The target is a ROK family protein from Chloroflexota: MYRESQNLWKWLLGVDVGGTKIATLLVNDQWQVCEQLTVATNLTSPQHTLDSIIDAICETLRRANVALSEVGAIGLGIPGQVNSSTGVVNLAVNLQWDTLPVGALLREALSIPCFLENDVRAAAWGLHRFGHARSGASLAYLSIGTGISAGLVLQGQLYRGVHGMAGEIGHSSLDPHGPRCSCGGRGCLEMLASGPAIARMAQAALEAGAPTSLRHMAAPATTAQVYAAAAAGDAVAQGIAGQVGQALGRAIYNLALAYDVERIMLGGGVTAAGDAFFQPIVAELNRLREESQLARALLTPELVGLVAADYNVGGWGGVALAEKGLHHTLSLPAAVQPRIVHTNTNAKEGLLAANR

The starting design is a 78-residue minibinder: STREFHERVLAAGDDPAAAERIIDEVFSGLIPAETIERRQRRARENARDPREQVLLLANLFLINAVDVEQRAAERGER

In silico complex, binder last:
Amino acid sequence: MYRESQNLWKWLLGVDVGGTKIATLLVNDQWQVCEQLTVATNLTSPQHTLDSIIDAICETLRRANVALSEVGAIGLGIPGQVNSSTGVVNLAVNLQWDTLPVGALLREALSIPCFLENDVRAAAWGLHRFGHARSGASLAYLSIGTGISAGLVLQGQLYRGVHGMAGEIGHSSLDPHGPRCSCGGRGCLEMLASGPAIARMAQAALEAGAPTSLRHMAAPATTAQVYAAAAAGDAVAQGIAGQVGQALGRAIYNLALAYDVERIMLGGGVTAAGDAFFQPIVAELNRLREESQLARALLTPELVGLVAADYNVGGWGGVALAEKGLHHTLSLPAAVQPRIVHTNTNAKEGLLAANR
Amino acid sequence: STREFHERVLAAGDDPAAAERIIDEVFSGLIPAETIERRQRRARENARDPREQVLLLANLFLINAVDVEQRAAERGER
Repeated sequence: MYRESQNLWKWLLGVDVGGTKIATLLVNDQWQVCEQLTVATNLTSPQHTLDSIIDAICETLRRANVALSEVGAIGLGIPGQVNSSTGVVNLAVNLQWDTLPVGALLREALSIPCFLENDVRAAAWGLHRFGHARSGASLAYLSIGTGISAGLVLQGQLYRGVHGMAGEIGHSSLDPHGPRCSCGGRGCLEMLASGPAIARMAQAALEAGAPTSLRHMAAPATTAQVYAAAAAGDAVAQGIAGQVGQALGRAIYNLALAYDVERIMLGGGVTAAGDAFFQPIVAELNRLREESQLARALLTPELVGLVAADYNVGGWGGVALAEKGLHHTLSLPAAVQPRIVHTNTNAKEGLLAANR
Repeated sequence: STREFHERVLAAGDDPAAAERIIDEVFSGLIPAETIERRQRRARENARDPREQVLLLANLFLINAVDVEQRAAERGER
């Protein structure tokens, strides 16, 4: 029975790490979800955060009655700057991590192969591998939450860029005279359309004395409250939703122009508002199609969609990373020559500094 | 390949001695004997039964491949 299986693993585990929550997804070799768990992130110290991740993993496996030894690989989406090749997290401000070898630390603690990636890139890879986006070629995943960034899968390959910053369109300026961004720029998409941007626009309207139902809410108003007020007919909230829709519609067109992808999937906490969030974007895309034959060609009816509310984008992203990392590892030569160093990378032996 | 040796270790089923012999065969002269012994001891000490010991040995084999590749990436990215 099990000798007829071609399975090199029985279980894969995806982990979506955030500053507030850690979410796990455990799947078997038939891609069936067997357990998932969400717990609070312990931010007391960098070590406590790491321990939170380990505890979430162990508790998930305990609930599923799965031993650590039965897990073939773990894939983790990490907020921030991740070097996926080295397993080092260079900077994760929300986790208080700076140049931390998280990959090595997790492997030592768990005795399981662990593969790291930026959380938005992980989600893009998971959507390519398991999502309902067209198989095969190219997509973008645009995350709209506390920050804004995109993950890119181009021609079936996860694209990280030379600096590991491909898809940082949240810092692309839509208004060079716009609000100052913490990145040092002005008018960045993130300043116009993120959760904090929405809250700031609501607060500015209150300070200007505008008539709005948002006045009766705890300050600052949440994105959910703003979109609920817009759906209830509040003109201030509708104006905010419209401005966000215009900014995101422009950003989507810019992604289509730059990358010519088949799909642009929208996710992140702000998208929880559903149609109230999405319809202002659709309106801007329609306006662009009416103005430009190039926009009509690139902004196809199937291009843009919301990630389904019940799709665990972070969990499946982690599972897809685990699969990708395990297949890569299994393809490596069994024997490694650690003493063969960089001497022949110079192309010519005479280029070395006098062979000291 | 790493796949081939991983499959060989898994095929040991619930026979840890067979799995350890495969690990010794593959890594003798390539990894320090102390490292091989430490990894095999870790699997022995942490396993509840012989099948789990074989599974732990298979994972430690994969972890070695990951560690080596990541060290190579550190050299190439500096």

The binder's fourth helix lies across target R107, S111, I112, P113 and F115, reaching S69 at one end and S85 and T86 at the other. Its first helix meets target L8 and the stretch from T329 to P333. All structures here are computed, and every outcome comes from comparing predicted interfaces, with nothing measured. Each round makes substitutions in the baseline, the best binder so far.

## Round 1: V66Q+E77Q

Binder V66, in helix 4, rests against target R107, F115 and T329, while loop residue E77 hydrogen-bonds to target N83. Does the binder bind better with V66Q+E77Q?

No, it is predicted to bind far worse, and the start remains the baseline. The variant has no reliable placement, so its contacts are unknown. A polar amide may suit the surface by target F115 poorly, though either substitution could be responsible.

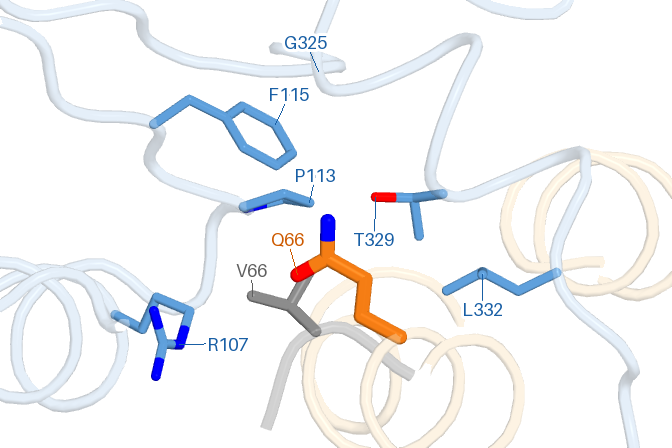
V66Q overlaid on the baseline pose, with the old side chain gray, the new one orange, and target residues including R107, F115 and T329 blue. These views use one predicted model apiece and draw its polar contacts as dashes; a bond that most other predictions lack is treated as absent in the text.

## Round 2: L60Y+I63N

In helix 4, binder L60 grazes target S111, and binder I63 nestles among target R107, S111, I112 and P113. What consequence does L60Y+I63N have?

Predicted binding becomes much weaker, and the pair is dropped. No dependable pose emerges. Tyrosine's bulk or asparagine's shape may fit badly, but their effects cannot be separated.

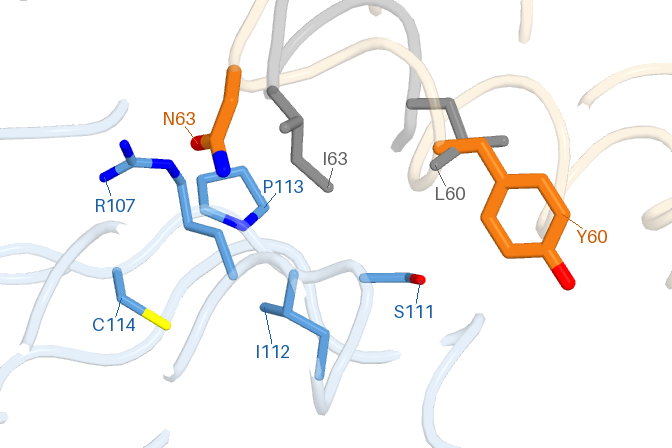
L60Y+I63N overlaid on the baseline pose, near target R107, S111, I112 and P113.

## Round 3: I63D+V66F+Q70E

Binder I63 and V66 both touch target R107, while binder Q70 hydrogen-bonds to it and leans on target T86. How does I63D+V66F+Q70E change binding?

It severely erodes predicted binding, so the baseline stands. The binder's position is again uncertain. Acids might seem natural partners for arginine, but stripping water from them is costly, and phenylalanine may crowd the site.

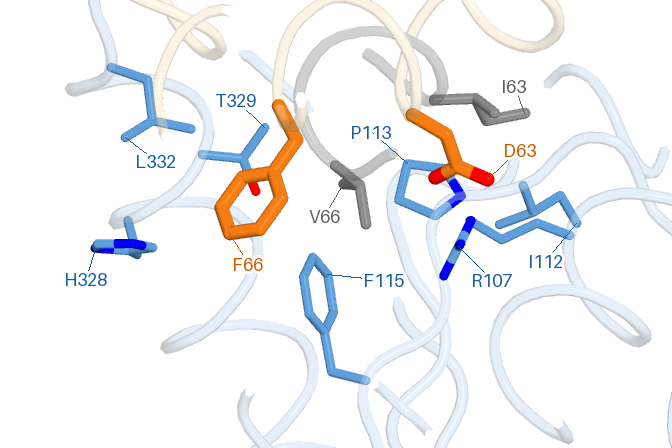
I63D+V66F overlaid on the baseline pose, near target R107, P113, F115 and T329.

## Round 4: A43Y+N46L+A73I

Binder A43 and N46, in helix 3, make no lasting target contact, while A73 in helix 4 touches target S85. Is binding better with A43Y+N46L+A73I?

Yes, it is predicted to be better, and this becomes the baseline. Binder Y43 lies against target S111 and hydrogen-bonds to it, binder L46 brushes the same serine, and binder I73 stays on target S85. The pose shifts, adding a salt bridge from binder R39 to target E108 and rearranging helix 1 contacts. Broader coverage may help, but no single substitution can take the credit.

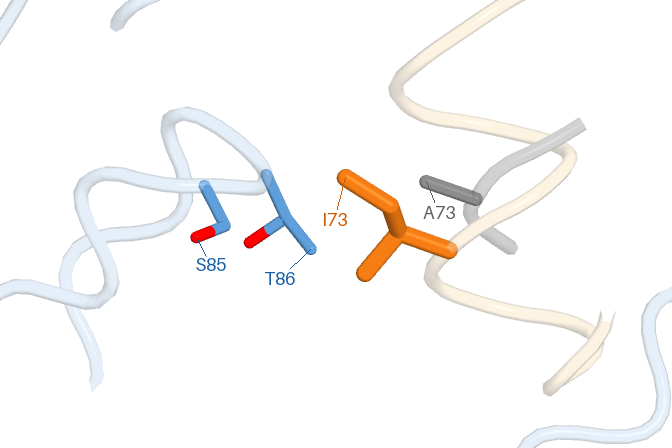
A73I beside target S85 and T86.

## Round 5: L62H

Binder L62, midway along helix 4, sits against target P113 and T329. What does L62H do to binding?

Modelled binding becomes far weaker, so leucine stays. Histidine touches target P113, L326 and L330 and hydrogen-bonds to T329, but the binder moves, and its T2 loses a backbone hydrogen bond with target L332. A rigid, polar ring probably suits these largely nonpolar neighbours poorly.

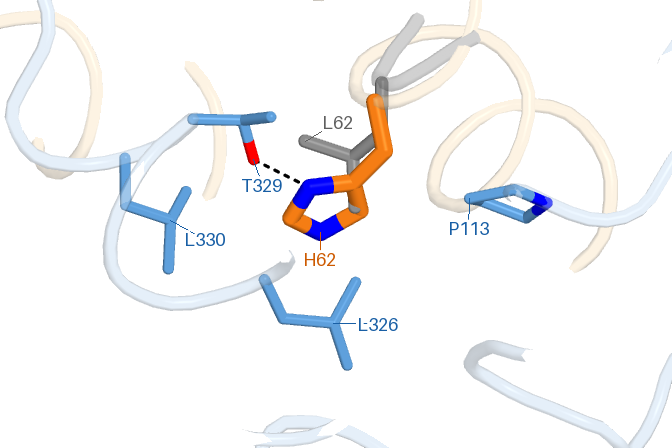
L62H among target P113, L326, T329 and L330.

## Round 6: E69Y+G76L

Binder E69, in helix 4, hydrogen-bonds to target H328 and lies against it and L332. Binder G76, in the tail, has no steady partner. How does E69Y+G76L affect binding?

It erodes predicted binding and is set aside. Binder Y69 keeps only target L332, binder L76 finds no regular partner, and binder I73 leaves target S85. Losing target H328 plausibly outweighs the hydrogen bonds gained elsewhere, although G76L may contribute.

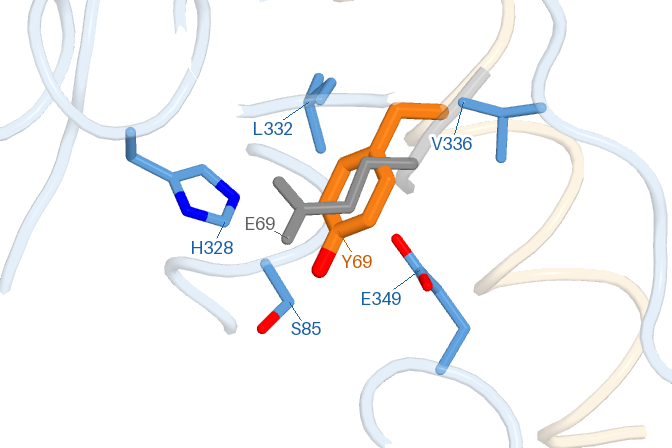
E69Y near target S85, H328 and L332.

## Round 7: V66I

Binder V66 still occupies the patch formed by target R107, F115 and T329. Does the binder do better with V66I?

Yes, computed binding improves, and V66I joins the baseline. Isoleucine keeps those neighbours and also reaches target P113. Its extra carbon likely fills spare room while preserving valine's branched, nonpolar character.

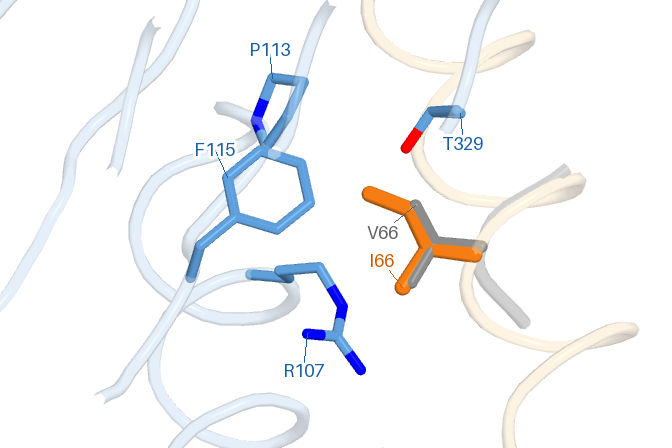
V66I among target R107, P113, F115 and T329.

## Round 8: A65Y+E69N+Q70Y

Along helix 4, binder A65 skims target T329 and L332, and binder E69 engages target H328 and L332. Binder Q70 touches target S85 and T86 and hydrogen-bonds to R107. What follows from A65Y+E69N+Q70Y?

Binding is expected to become much weaker, and the baseline holds. Binder Y65 spreads over target T329 and L332 through A335, and binder Y70 meets target T86 and V88, while binder N69 only grazes target L332. The hydrogen bonds to target H328 and R107 disappear, which suggests that added aromatic surface does not make up for them.

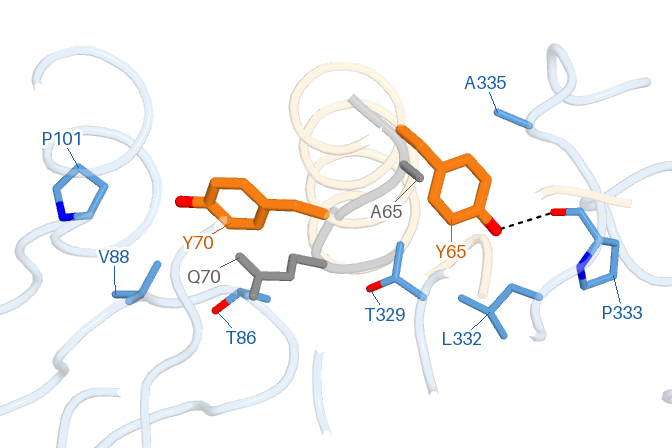
A65Y+Q70Y near target T86, V88, T329, L332 and P333.

## Round 9: R42Q+I73N

Binder R42, in helix 3, hydrogen-bonds to the backbone of target E108 and A109, and binder I73 covers target S85 and T86. How does R42Q+I73N change binding?

It leaves predicted binding about as is, and is not adopted. Binder Q42 hardly reaches target E108, while binder N73 touches target S85 and hydrogen-bonds to its backbone. A loss and a gain may cancel, or both may be minor.

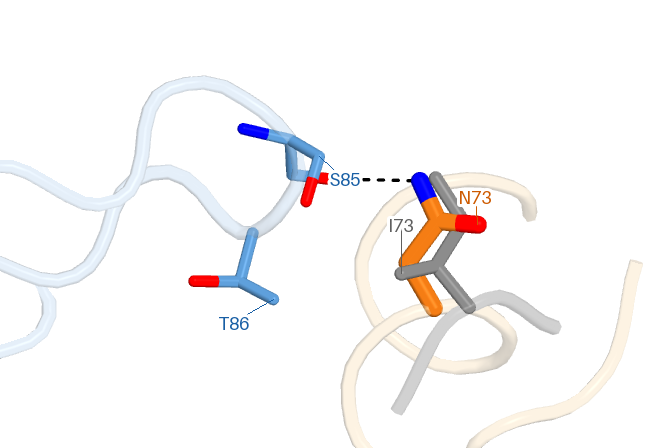
I73N beside target S85 and T86.

## Round 10: V26L+L55Y+I66F

Binder V26, in helix 2, touches target V336. In helix 4, binder L55 skims target S69, and binder I66 contacts target R107, P113, F115 and T329. Does V26L+L55Y+I66F improve binding?

No, the prediction is far worse, and none is kept. Binder L26 moves to target A335, binder Y55 remains marginal, and binder F66 loses target P113 and T329 as the pose shifts. Phenylalanine may be too bulky here, consistent with round 3, though neither round isolates it.

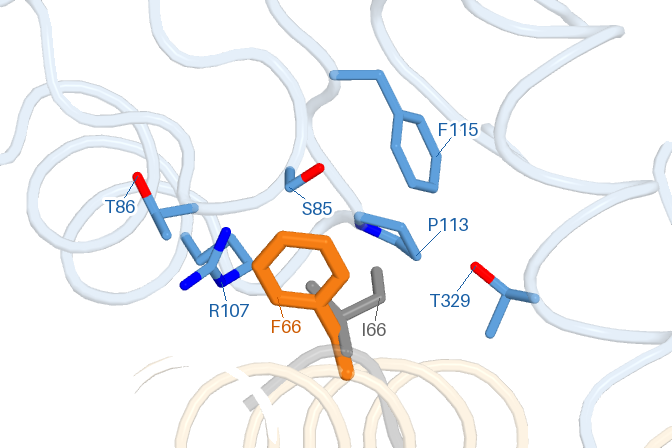
I66F near target R107, P113, F115 and T329.

## Round 11: H6Q+I73T

Binder H6, in helix 1, leans on target L330, and binder I73 on target S85 and T86. What consequence does H6Q+I73T have?

Predicted binding becomes weaker, leaving the baseline in place. Binder Q6 trades target L330 for L8, binder T73 retains only target T86, and binder N59 loses its hydrogen bond to the target S111 backbone. Since position 73 appears tolerant in round 9, losing histidine is the likelier cause, but this is unproven.

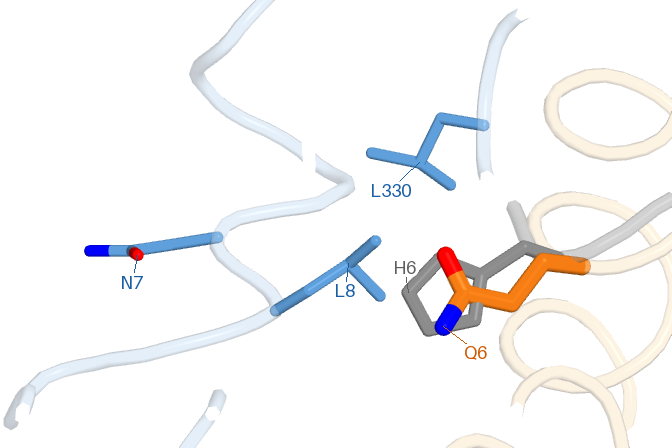
H6Q near target N7, L8 and L330.

## Round 12: E25W

Binder E25, in helix 2, makes glancing contact with target V336. How does E25W alter binding?

It sharply erodes modelled binding, so glutamate stays. Tryptophan merely brushes target V336, L351 and N355. The pose shifts, binder Y43 loses its hydrogen bond to target S111, and binder E52 no longer rests against target S69. The large ring may displace the binder without finding a pocket.

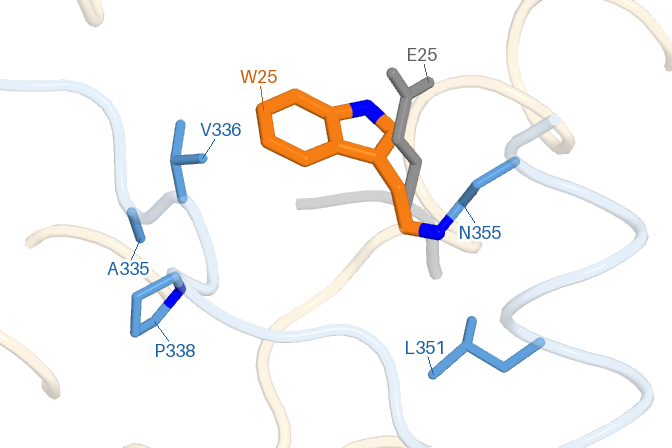
E25W near target V336, L351 and N355.

## Round 13: I63S

Binder I63 lies mid-interface, against target R107, S111, I112 and P113. Does the binder bind better with I63S?

No, predicted binding is about the same, and isoleucine is retained. Serine only skims target R107, I112 and P113, and hydrogen bonds to target S69 and S111 vanish elsewhere. The contacts do not explain this tolerance, which cautions against blaming rounds 2 and 3 simply on the loss of isoleucine.

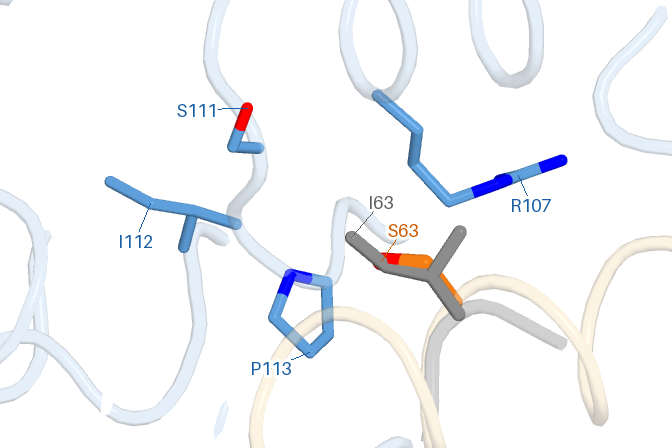
I63S among target R107, S111, I112 and P113.

## Round 14: G29D

Binder G29, in the loop after helix 2, has no consistent target contact. What effect does G29D have on binding?

Essentially none is predicted, so glycine remains. Aspartate just reaches target R339 without forming a salt bridge, and binder E52 stops resting against target S69. The new charge probably stays mostly in water.

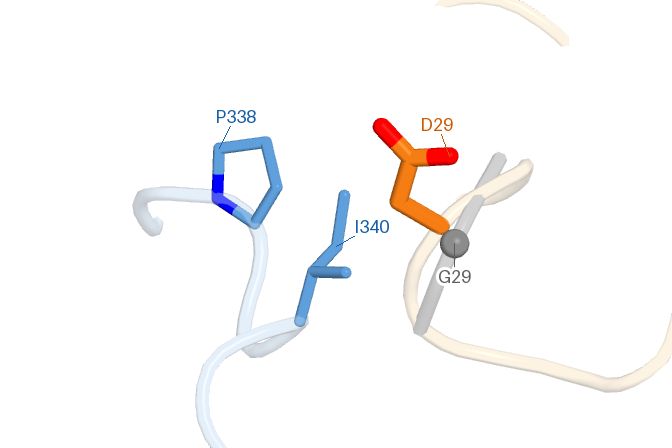
G29D near target P338 and I340, with the old binder overlaid on the new pose.

## Round 15: Y43A+L56F

Binder Y43 touches and hydrogen-bonds to target S111, while binder L56, early in helix 4, rests on target S69. How does Y43A+L56F change binding?

It boosts predicted binding and becomes the baseline. Binder A43 gives up the contact, but binder F56 spans target L68, S69 and S111, and binder L60 settles against that same S111. Some polar links go, including the salt bridge from binder D67 to target R107. Removing tyrosine may make room for phenylalanine, though neither substitution is tested alone.

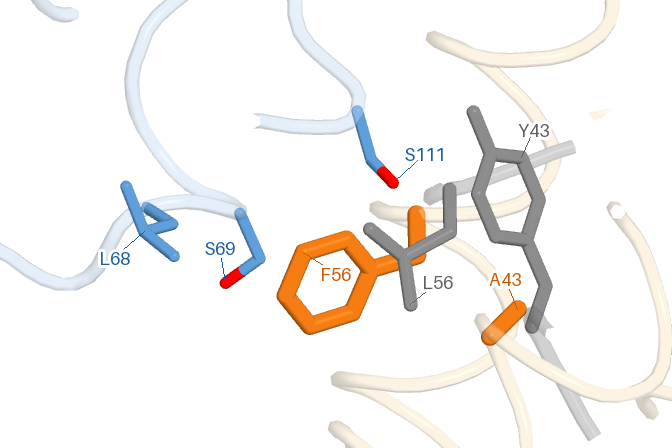
Y43A+L56F near target L68, S69 and S111.

## What the predictions favor

The best design in the series carries N46L+L56F+V66I+A73I and is predicted to bind far better than the start: STREFHERVLAAGDDPAAAERIIDEVFSGLIPAETIERRQRRARELARDPREQVLFLANLFLINAIDVEQRAIERGER

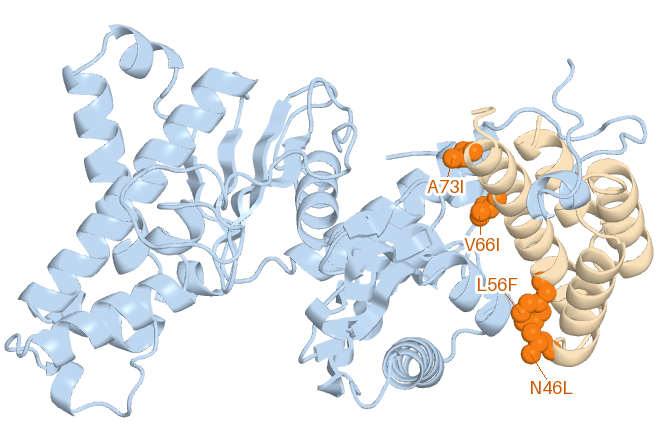
The whole final complex, with the target pale blue, the binder pale orange, and side chains that differ from the start as orange spheres.

The predictions favor an interface carried by helix 4, with medium-sized aliphatic side chains against target P113, F115 and T329. Binder L62 and I66 have the clearest support, each from a single substitution. Evidence from combined substitutions points to an aromatic residue at binder position 56 and to keeping binder H6 by target L330, binder E69 bonded to target H328, and binder Q70 bonded to target R107.

There is latitude for serine at binder position 63, aspartate at 29 and perhaps asparagine at 73. The predictions argue against histidine at 62 and tryptophan at 25 and, less conclusively, against glutamine or phenylalanine at 66 and tyrosines that displace the hydrogen bonds at 69 and 70.